Interviewer: Which surface of the target does this nanobody cover?

Designer: A mostly helical face of a DUF721 domain-containing protein from Flavobacteriales, where hydrophobic side chains lie among charged and polar ones. All structures and binding changes here are computed, with no measurement to confirm them.

Interviewer: The target sequence is: MNKPDLRGISEILKVFKDPFRDKNAYKLGLVQNAWIEILGNQAFQKVRKFSLKGETLYVKCDSNSLRHELSMQKTRLVNAIQVKLGEEVNISEIILN

The starting nanobody, numbered sequentially rather than by an antibody scheme, is: QVQLQESGGGLVQPGGSLRLSCAASGLTDSILIMGWFRQAPGKEREFVAMIRLIIGSTDYADSVKGRFTISRDNGKNTVYLQMDSLKPEDTAVYYCAAASRGTGGPLRPEDVDSWGQGTQVTVSS

Co-folded model of the target and the binder:
């Protein structure tokens, strides 16, 4: 039985046509790696969602204590992330939800 | 330049406790990690414990987990290593370390920006 899956072919073609289509996801991955190096894996595991819009990093975190500590350290955290990333990604602020 | 000064070393019997202190002067916001390494005679300097300064998260070498605790004094530039249930194999010079970069895991000697002068810990009957 020969049953080609057009959905599978279409998904493959999307990958080949635009491997950099989701540049926001690539940049977000770099920021997430910097977060882990600066704050550690346990802090990363308390984050439900990272999202990046322009130069603003949105961090959804269920931990009140982590959110509070990070809110007191926003400038230091932004600077540390920016130093880690150099000129590759620009982050100017962090919003803690 | 960050300057690091260890204290609190000494002679202790097996099963005993010591608390090491590392006072930092000139600590800038660029320093993100402080920690402890140790070096026994004839051995390479090895990682013991670290604390990430922004939120206080910690990592430990497997050989000291459950026995050693790293902490810091908020509002002061001092990091502590509480060492409990000490064993003869913990005998070493203990070095405070400060770093501006890490790898997400245990701090490596090559990642350290500044070292202290060391404090001797001897665990012997």
């Amino acid at each position: 039985m020969n049953k080609p899956d057009l959905r599978g072919i279409s998904e493959i073609l999307k990958v080949f046509k635009d491997p950099f289509r989701d540049k926001n996801a690539y940049k977000l991955g770099l920021v997430q790696n910097a977060w882990i190096e600066i704050l550690g894996n346990q802090a990363f595991q308390k984050v439900r969602k990272f999202s990046l819009k322009g130069e603003t990093l949105y961090v959804k975190c269920d931990s009140n204590s982590l959110r509070h500590e990070l809110s007191m350290q926003k400038t230091r955290l932004v600077n540390a992330i920016q130093v880690k990333l150099g000129e590759e990604v620009n982050i100017s602020e962090i919003i803690l939800n | 330049q960050v300057q690091l000064q260890e204290s609190g070393g000494g002679l202790v019997q097996p099963g005993g406790s010591l608390r090491l202190s590392c006072a930092a002067s000139g600590l800038t916001d660029s320093i993100l990690i402080m920690g402890w390494f140790r070096q026994a005679p004839g051995k390479e300097r090895e990682f013991v414990a670290m604390i990430r300064l922004i939120i206080g998260s910690t990592d430990y070498a497997d050989s000291v987990k459950g026995r050693f605790t790293i902490s810091r004094d908020n509002g002061k530039n001092t990091v502590y290593l509480q060492m409990d249930s000490l064993k003869p194999e913990d005998t070493a010079v203990y070095y405070c370390a400060a770093a501006s970069r890490g790898t997400g895991g245990p701090l490596r000697p090559e990642d350290v920006d500044s070292w202290g002068q060391g404090t001797q810990v001897t665990v012997s009957s």

Each mutant is compared with the template, the best design so far. What does R101G do in the binder's CDR3 loop?

Designer: Arg101 sits near the target's Lys84, another positive charge. Predicted binding is weaker with glycine, which only grazes target Glu37 and Lys84. Relieving repulsion ought to help, so the contacts don't explain this.

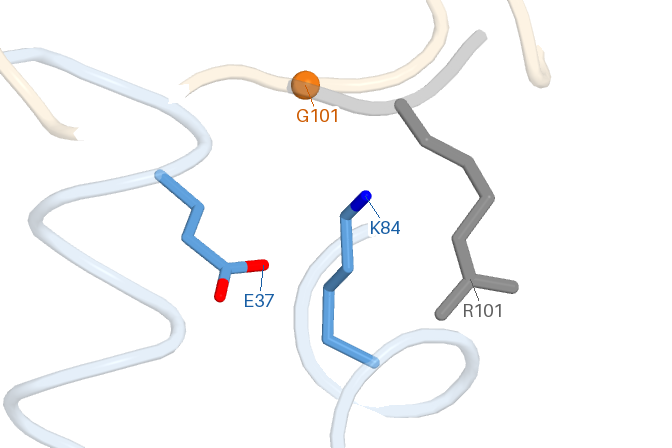
R101G near target Glu37 and Lys84, with the old side chain gray, the new one orange and target residues blue. The close-ups each come from a single predicted structure, whose polar contacts are dashed; the description keeps to bonds found in a majority of the models.

Interviewer: What about L32P/R101G/T103R?

Designer: Leu32 in CDR1 rests on target Ile38 and Ala80, Arg101 is near Lys84, and Thr103 in CDR3 grazes target Glu37. The combination is computed to be favorable and becomes the template. Pro32 keeps leucine's partners, Gly101 makes little contact, and Arg103 brushes target Ile36 and Asn41. In CDR2, Arg52 gains hydrogen bonds to the target backbone at Glu37 and Ile38, while Ile55 leaves target Leu66 and Leu70. Those bonds may explain the gain, but no single edit can take credit.

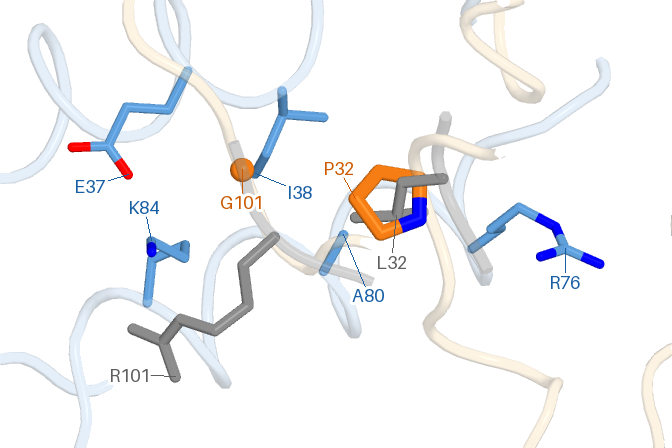
L32P and R101G with target Glu37, Ile38, Ala80 and Lys84.

Interviewer: And G104Q, also in CDR3?

Designer: Gly104 hydrogen-bonds through its backbone to target Asn41. The edit is computed to be unfavorable. Glutamine lies against Asn41 without those bonds, suggesting that they need a backbone shape glycine adopts more easily.

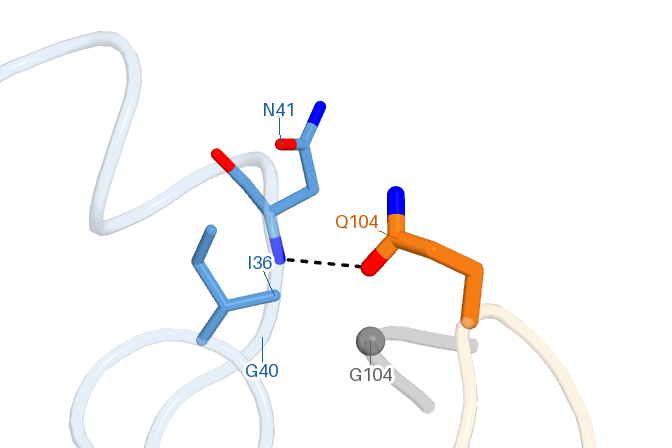
G104Q with target Ile36, Gly40 and Asn41.

Interviewer: How does I33Y fare in CDR1?

Designer: Ile33 lightly touches target Glu37 and Ile38. Predicted binding is much weaker, and the mutant cannot be placed reliably. Perhaps the larger ring has no room here.

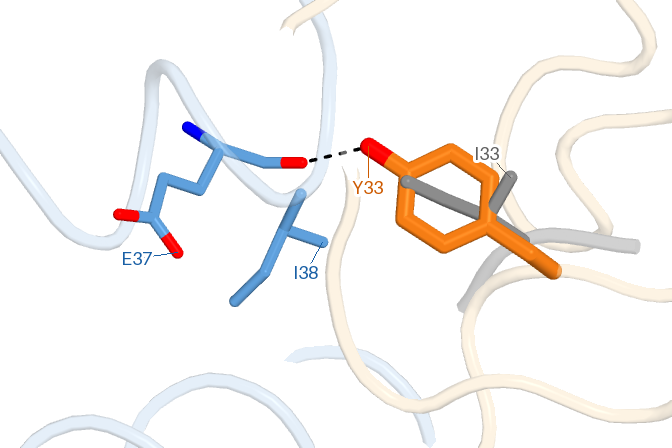
I33Y beside target Glu37 and Ile38.

Interviewer: What happens with P32N/R52Y/G101E?

Designer: Pro32 rests on target Ile38, Arg52 bonds to the target backbone and lies against its Leu39 and Gly40, and Gly101 skims Glu37 and Lys84. This set is computed to be strongly unfavorable. Asn32 keeps only Ile38, losing target Ala80, and Tyr52 packs without hydrogen bonding. Glu101 forms a salt bridge with Lys84 but approaches the negative Glu37. Lost bonds and repulsion may outweigh that bridge and some added packing by binder Ile55.

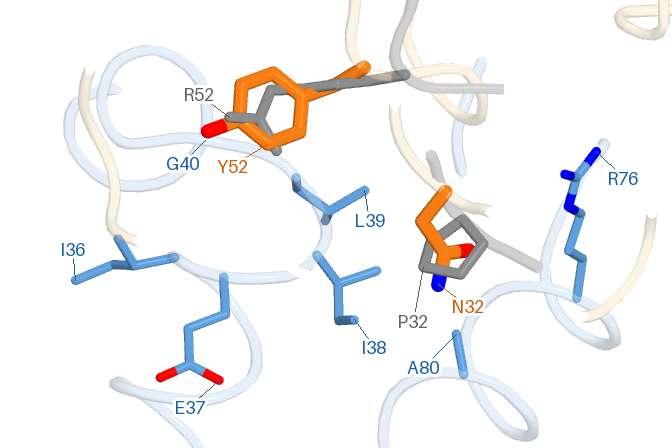
R52Y and P32N with target Glu37, Ile38, Leu39 and Ala80.

Interviewer: And S57A in CDR2?

Designer: Ser57 has no lasting target contact in this template. Predicted binding is about the same, so serine stays. Alanine makes no steady contact either, which may be why it matters little, although binder Leu53 and Asn77 now reach target Arg76.

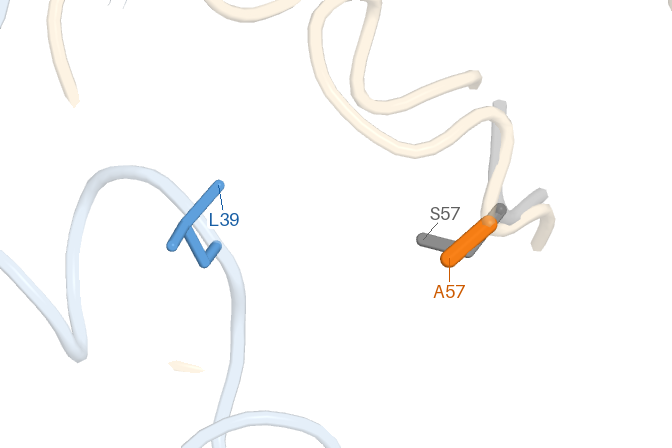
S57A near target Leu39.

Interviewer: What comes of S30K/I54V/G104L?

Designer: Ser30 in CDR1 meets target Asn79, Ile54 in CDR2 nestles among target Leu39, Gln73, Arg76 and Leu77, and Gly104 bonds to Asn41. Predicted binding is far weaker, with no dependable model of the complex. Valine may underfill the pocket and leucine may distort CDR3, but their effects cannot be separated.

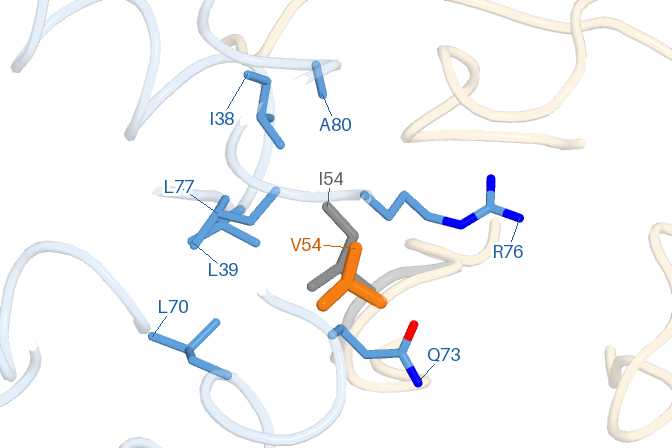
I54V, laid onto the template's pose, among target Leu39, Gln73, Arg76 and Leu77.

Interviewer: How about D29I/L53N/I54L?

Designer: Asp29 in CDR1 and Leu53 in CDR2 graze target Arg76, while Ile54 occupies the pocket. The mutant is computed to be highly unfavorable. Ile29 has no steady partner, Asn53 still grazes Arg76, and Leu54 keeps isoleucine's neighbors. However, the binder shifts and its Arg52 loses the bonds to the target backbone, a plausible cause.

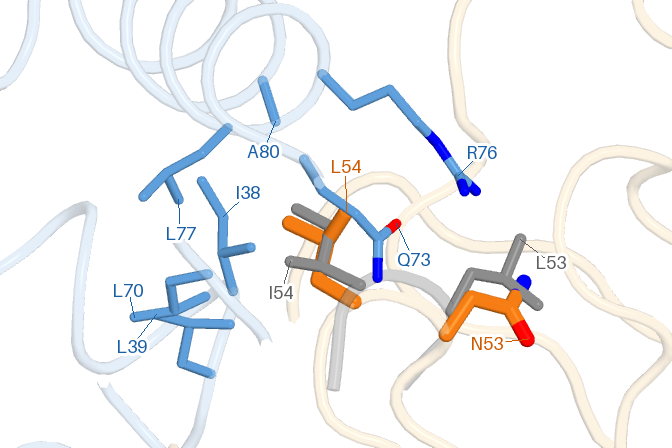
I54L and L53N with target Leu39, Gln73, Arg76 and Leu77.

Interviewer: What does I54F do?

Designer: Ile54 sits against target Leu39, Gln73, Arg76 and Leu77. With phenylalanine, predicted binding is stronger, and the edit joins the template. Phe54 keeps those partners, reaches target Ile38 and Ala80, and adds a backbone hydrogen bond to Gln73. Binder Asp29 also bonds to Arg76, and binder Ser30 meets Ala80. The flat, larger ring probably fills this hydrophobic pocket more completely.

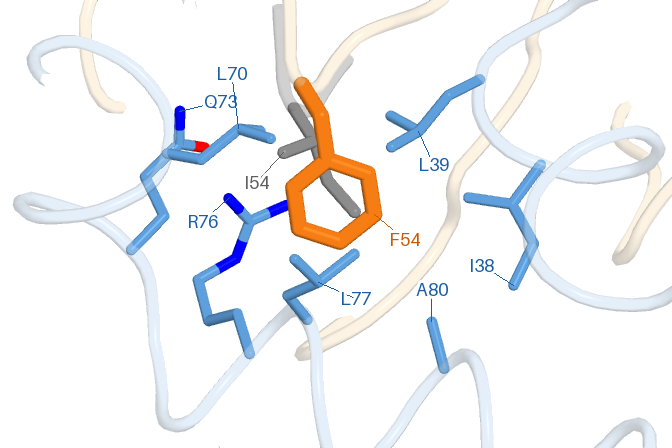
I54F among target Ile38, Leu39, Gln73, Arg76, Leu77 and Ala80.

Interviewer: And G105P in CDR3?

Designer: Gly105 just brushes target Asn41. The edit is computed to be strongly favorable and is carried forward. Pro105 has no steady target contact, but binder Arg103 now hydrogen-bonds to target Asn33 and leans on Ile36. Proline restricts the backbone, so it may hold the loop in a shape suited to binding.

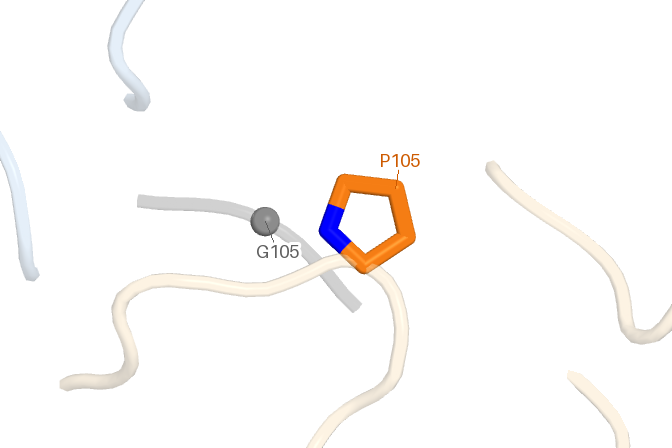
G105P, with no target residue close enough to be drawn.

Interviewer: What about R52K/S100Y/R103L?

Designer: Arg52 bonds to the target backbone, Ser100 in CDR3 skims target Ile38, Val83 and Lys84, and Arg103 engages Asn33 and Ile36. Predicted binding is much weaker, and no trustworthy pose emerges. Lysine lacks arginine's branched hydrogen-bonding tip, leucine's side chain cannot hydrogen-bond, and tyrosine adds bulk. Any of these could contribute.

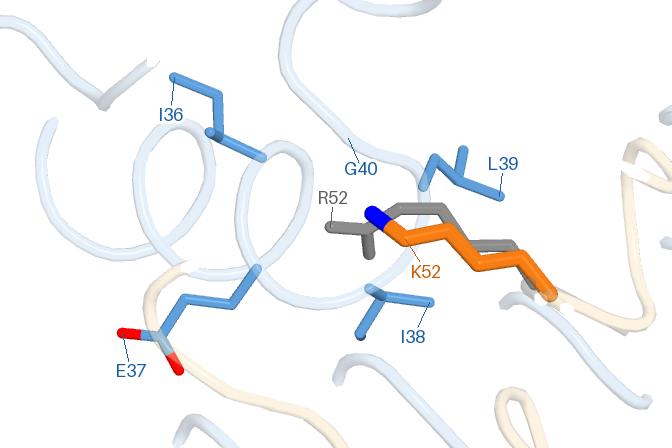
R52K with target Glu37, Ile38, Leu39 and Gly40.

Interviewer: How does D29E/S30W/R52F fare?

Designer: Asp29 lightly touches target Arg76, Ser30 fits against target Arg76, Asn79 and Ala80, and Arg52 bonds to Glu37 and Ile38. Together the edits are computed to be very unfavorable, leaving the binder's placement uncertain. Phenylalanine cannot supply arginine's bonds, and tryptophan may crowd the target helix.

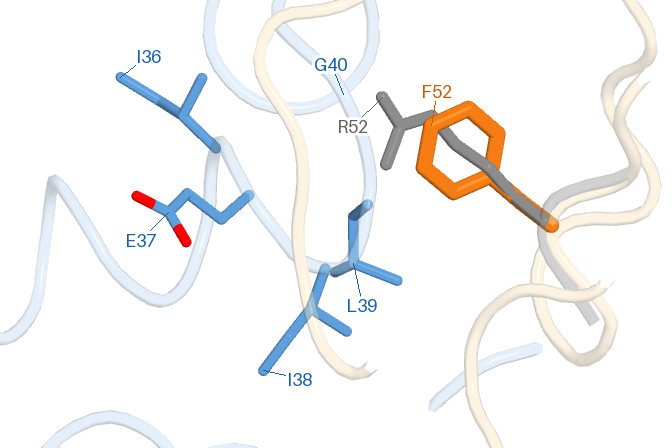
R52F, laid onto the template's pose, with target Glu37, Ile38, Leu39 and Gly40.

Interviewer: And I33W/S100G/R103K?

Designer: Ile33 and Ser100 make glancing contacts around target Ile38, and Arg103 holds Asn33 and Ile36. Predicted binding is far weaker, with no reliable complex to inspect. The resemblance to I33Y casts suspicion on a large ring at binder position 33, though this mutant doesn't isolate it.

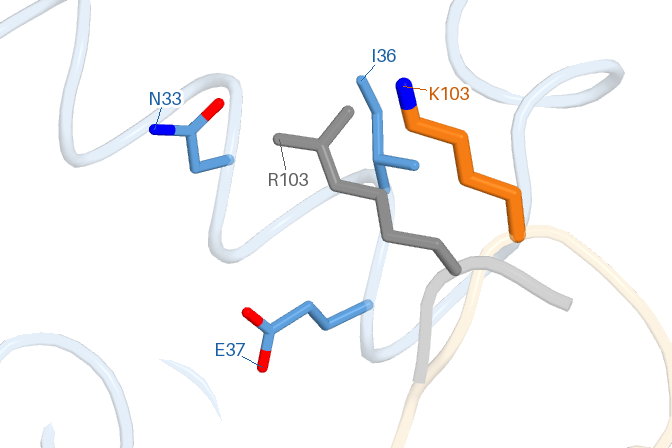
R103K with target Asn33, Ile36 and Glu37.

Interviewer: What happens with F54W?

Designer: Phe54 fills the pocket and bonds through its backbone to target Gln73. Tryptophan is computed to be unfavorable. It touches the same residues but loses that bond, and binder Ser30 comes off Arg76 and Ala80. Despite new contacts from binder Ile55 and CDR3, the bigger ring may seat the binder less well.

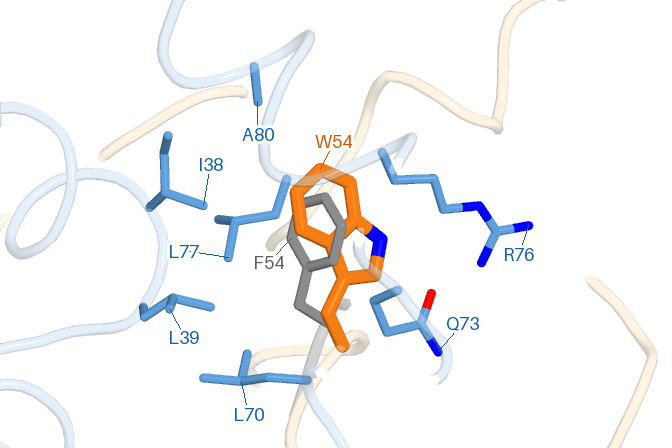
F54W among target Ile38, Leu39, Gln73, Arg76, Leu77 and Ala80.

Interviewer: What about R103K alone?

Designer: Arg103 bonds to target Asn33 and rests on Ile36. Predicted binding is essentially unchanged, and the template keeps arginine. Lysine preserves the bond and leans on target Glu37 instead, so either long, positive side chain seems to serve. That points to the other edits in I33W/S100G/R103K.

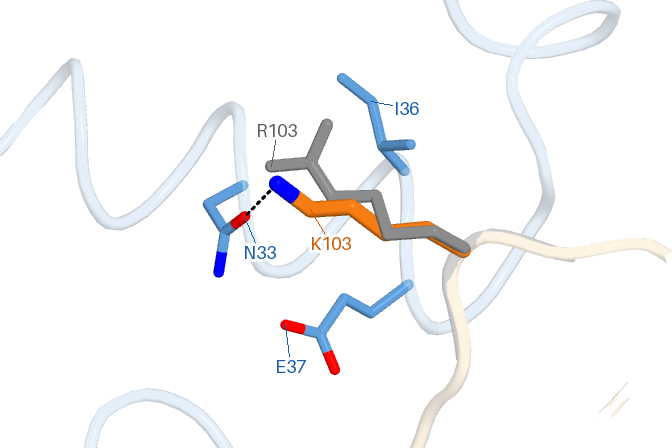
R103K beside target Asn33, Ile36 and Glu37.

Interviewer: And G102L in CDR3?

Designer: Gly102 shares a backbone-to-backbone hydrogen bond with target Glu37. Leucine is computed to be strongly unfavorable. The bond survives, binder Arg72 gains a salt bridge to target Glu69, and binder Ser30 leaves Arg76. These contacts don't explain so large a drop; the loop may need glycine's flexibility.

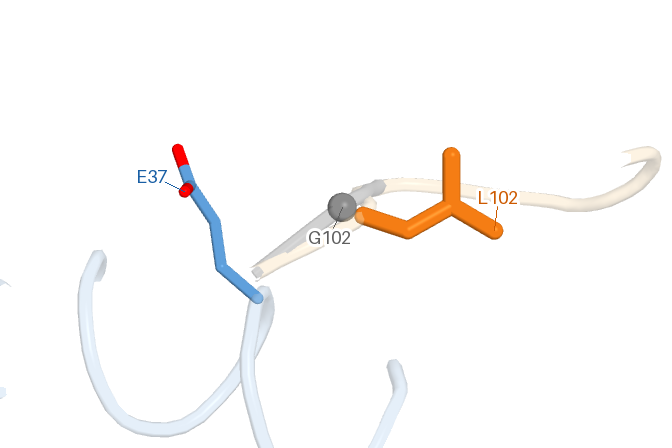
G102L beside target Glu37.

Interviewer: What does D29E do alone?

Designer: Asp29 only grazes target Arg76. The edit is computed to be about neutral and isn't kept. Glu29 bonds to Arg76 through its backbone, and an unchanged charge at so light a contact probably makes little difference.

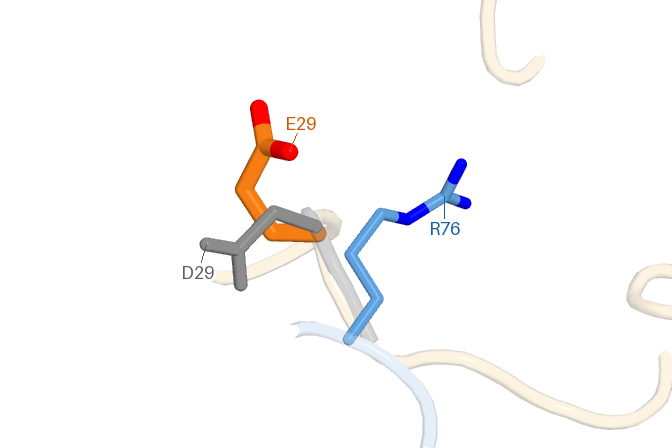
D29E beside target Arg76.

Interviewer: Which design is best overall?

Designer: The one carrying L32P/I54F/R101G/T103R/G105P. Its predicted binding is much stronger than the starting design's, and its interface is modelled with confidence. Its sequence is: QVQLQESGGGLVQPGGSLRLSCAASGLTDSIPIMGWFRQAPGKEREFVAMIRLFIGSTDYADSVKGRFTISRDNGKNTVYLQMDSLKPEDTAVYYCAAASGGRGPPLRPEDVDSWGQGTQVTVSS

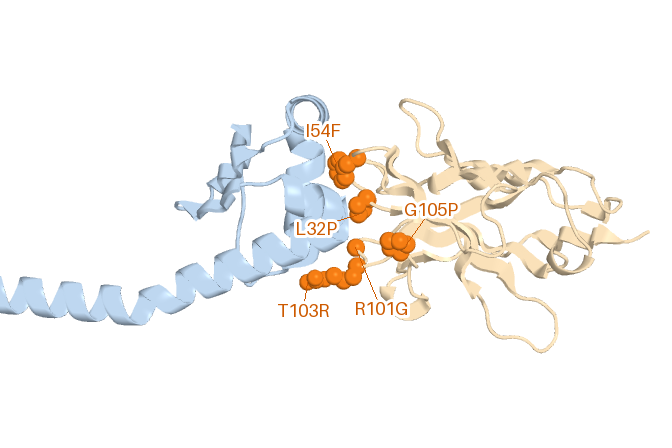
The whole final complex, with the target pale blue, the binder pale orange and side chains that differ from the start as orange spheres.

Interviewer: So what does this target want from a binder?

Designer: The predictions favor phenylalanine at binder position 54, over isoleucine or tryptophan, for the pocket around target Leu39 and Leu77. Beside it, they favor binder Arg52 hydrogen-bonding to the target backbone at Glu37 and Ile38, with binder Ile55 against Leu39. In CDR1, compact Ser30 and Pro32 lie against the target helices. CDR3 does best with glycines at 102 and 104, arginine or lysine at 103 to reach target Asn33, and proline at 105. The predictions argue against large rings at binder position 33, against bulk in place of those glycines, and against changes that cost Arg52 its hydrogen bonds, though that last lesson rests only on combined edits.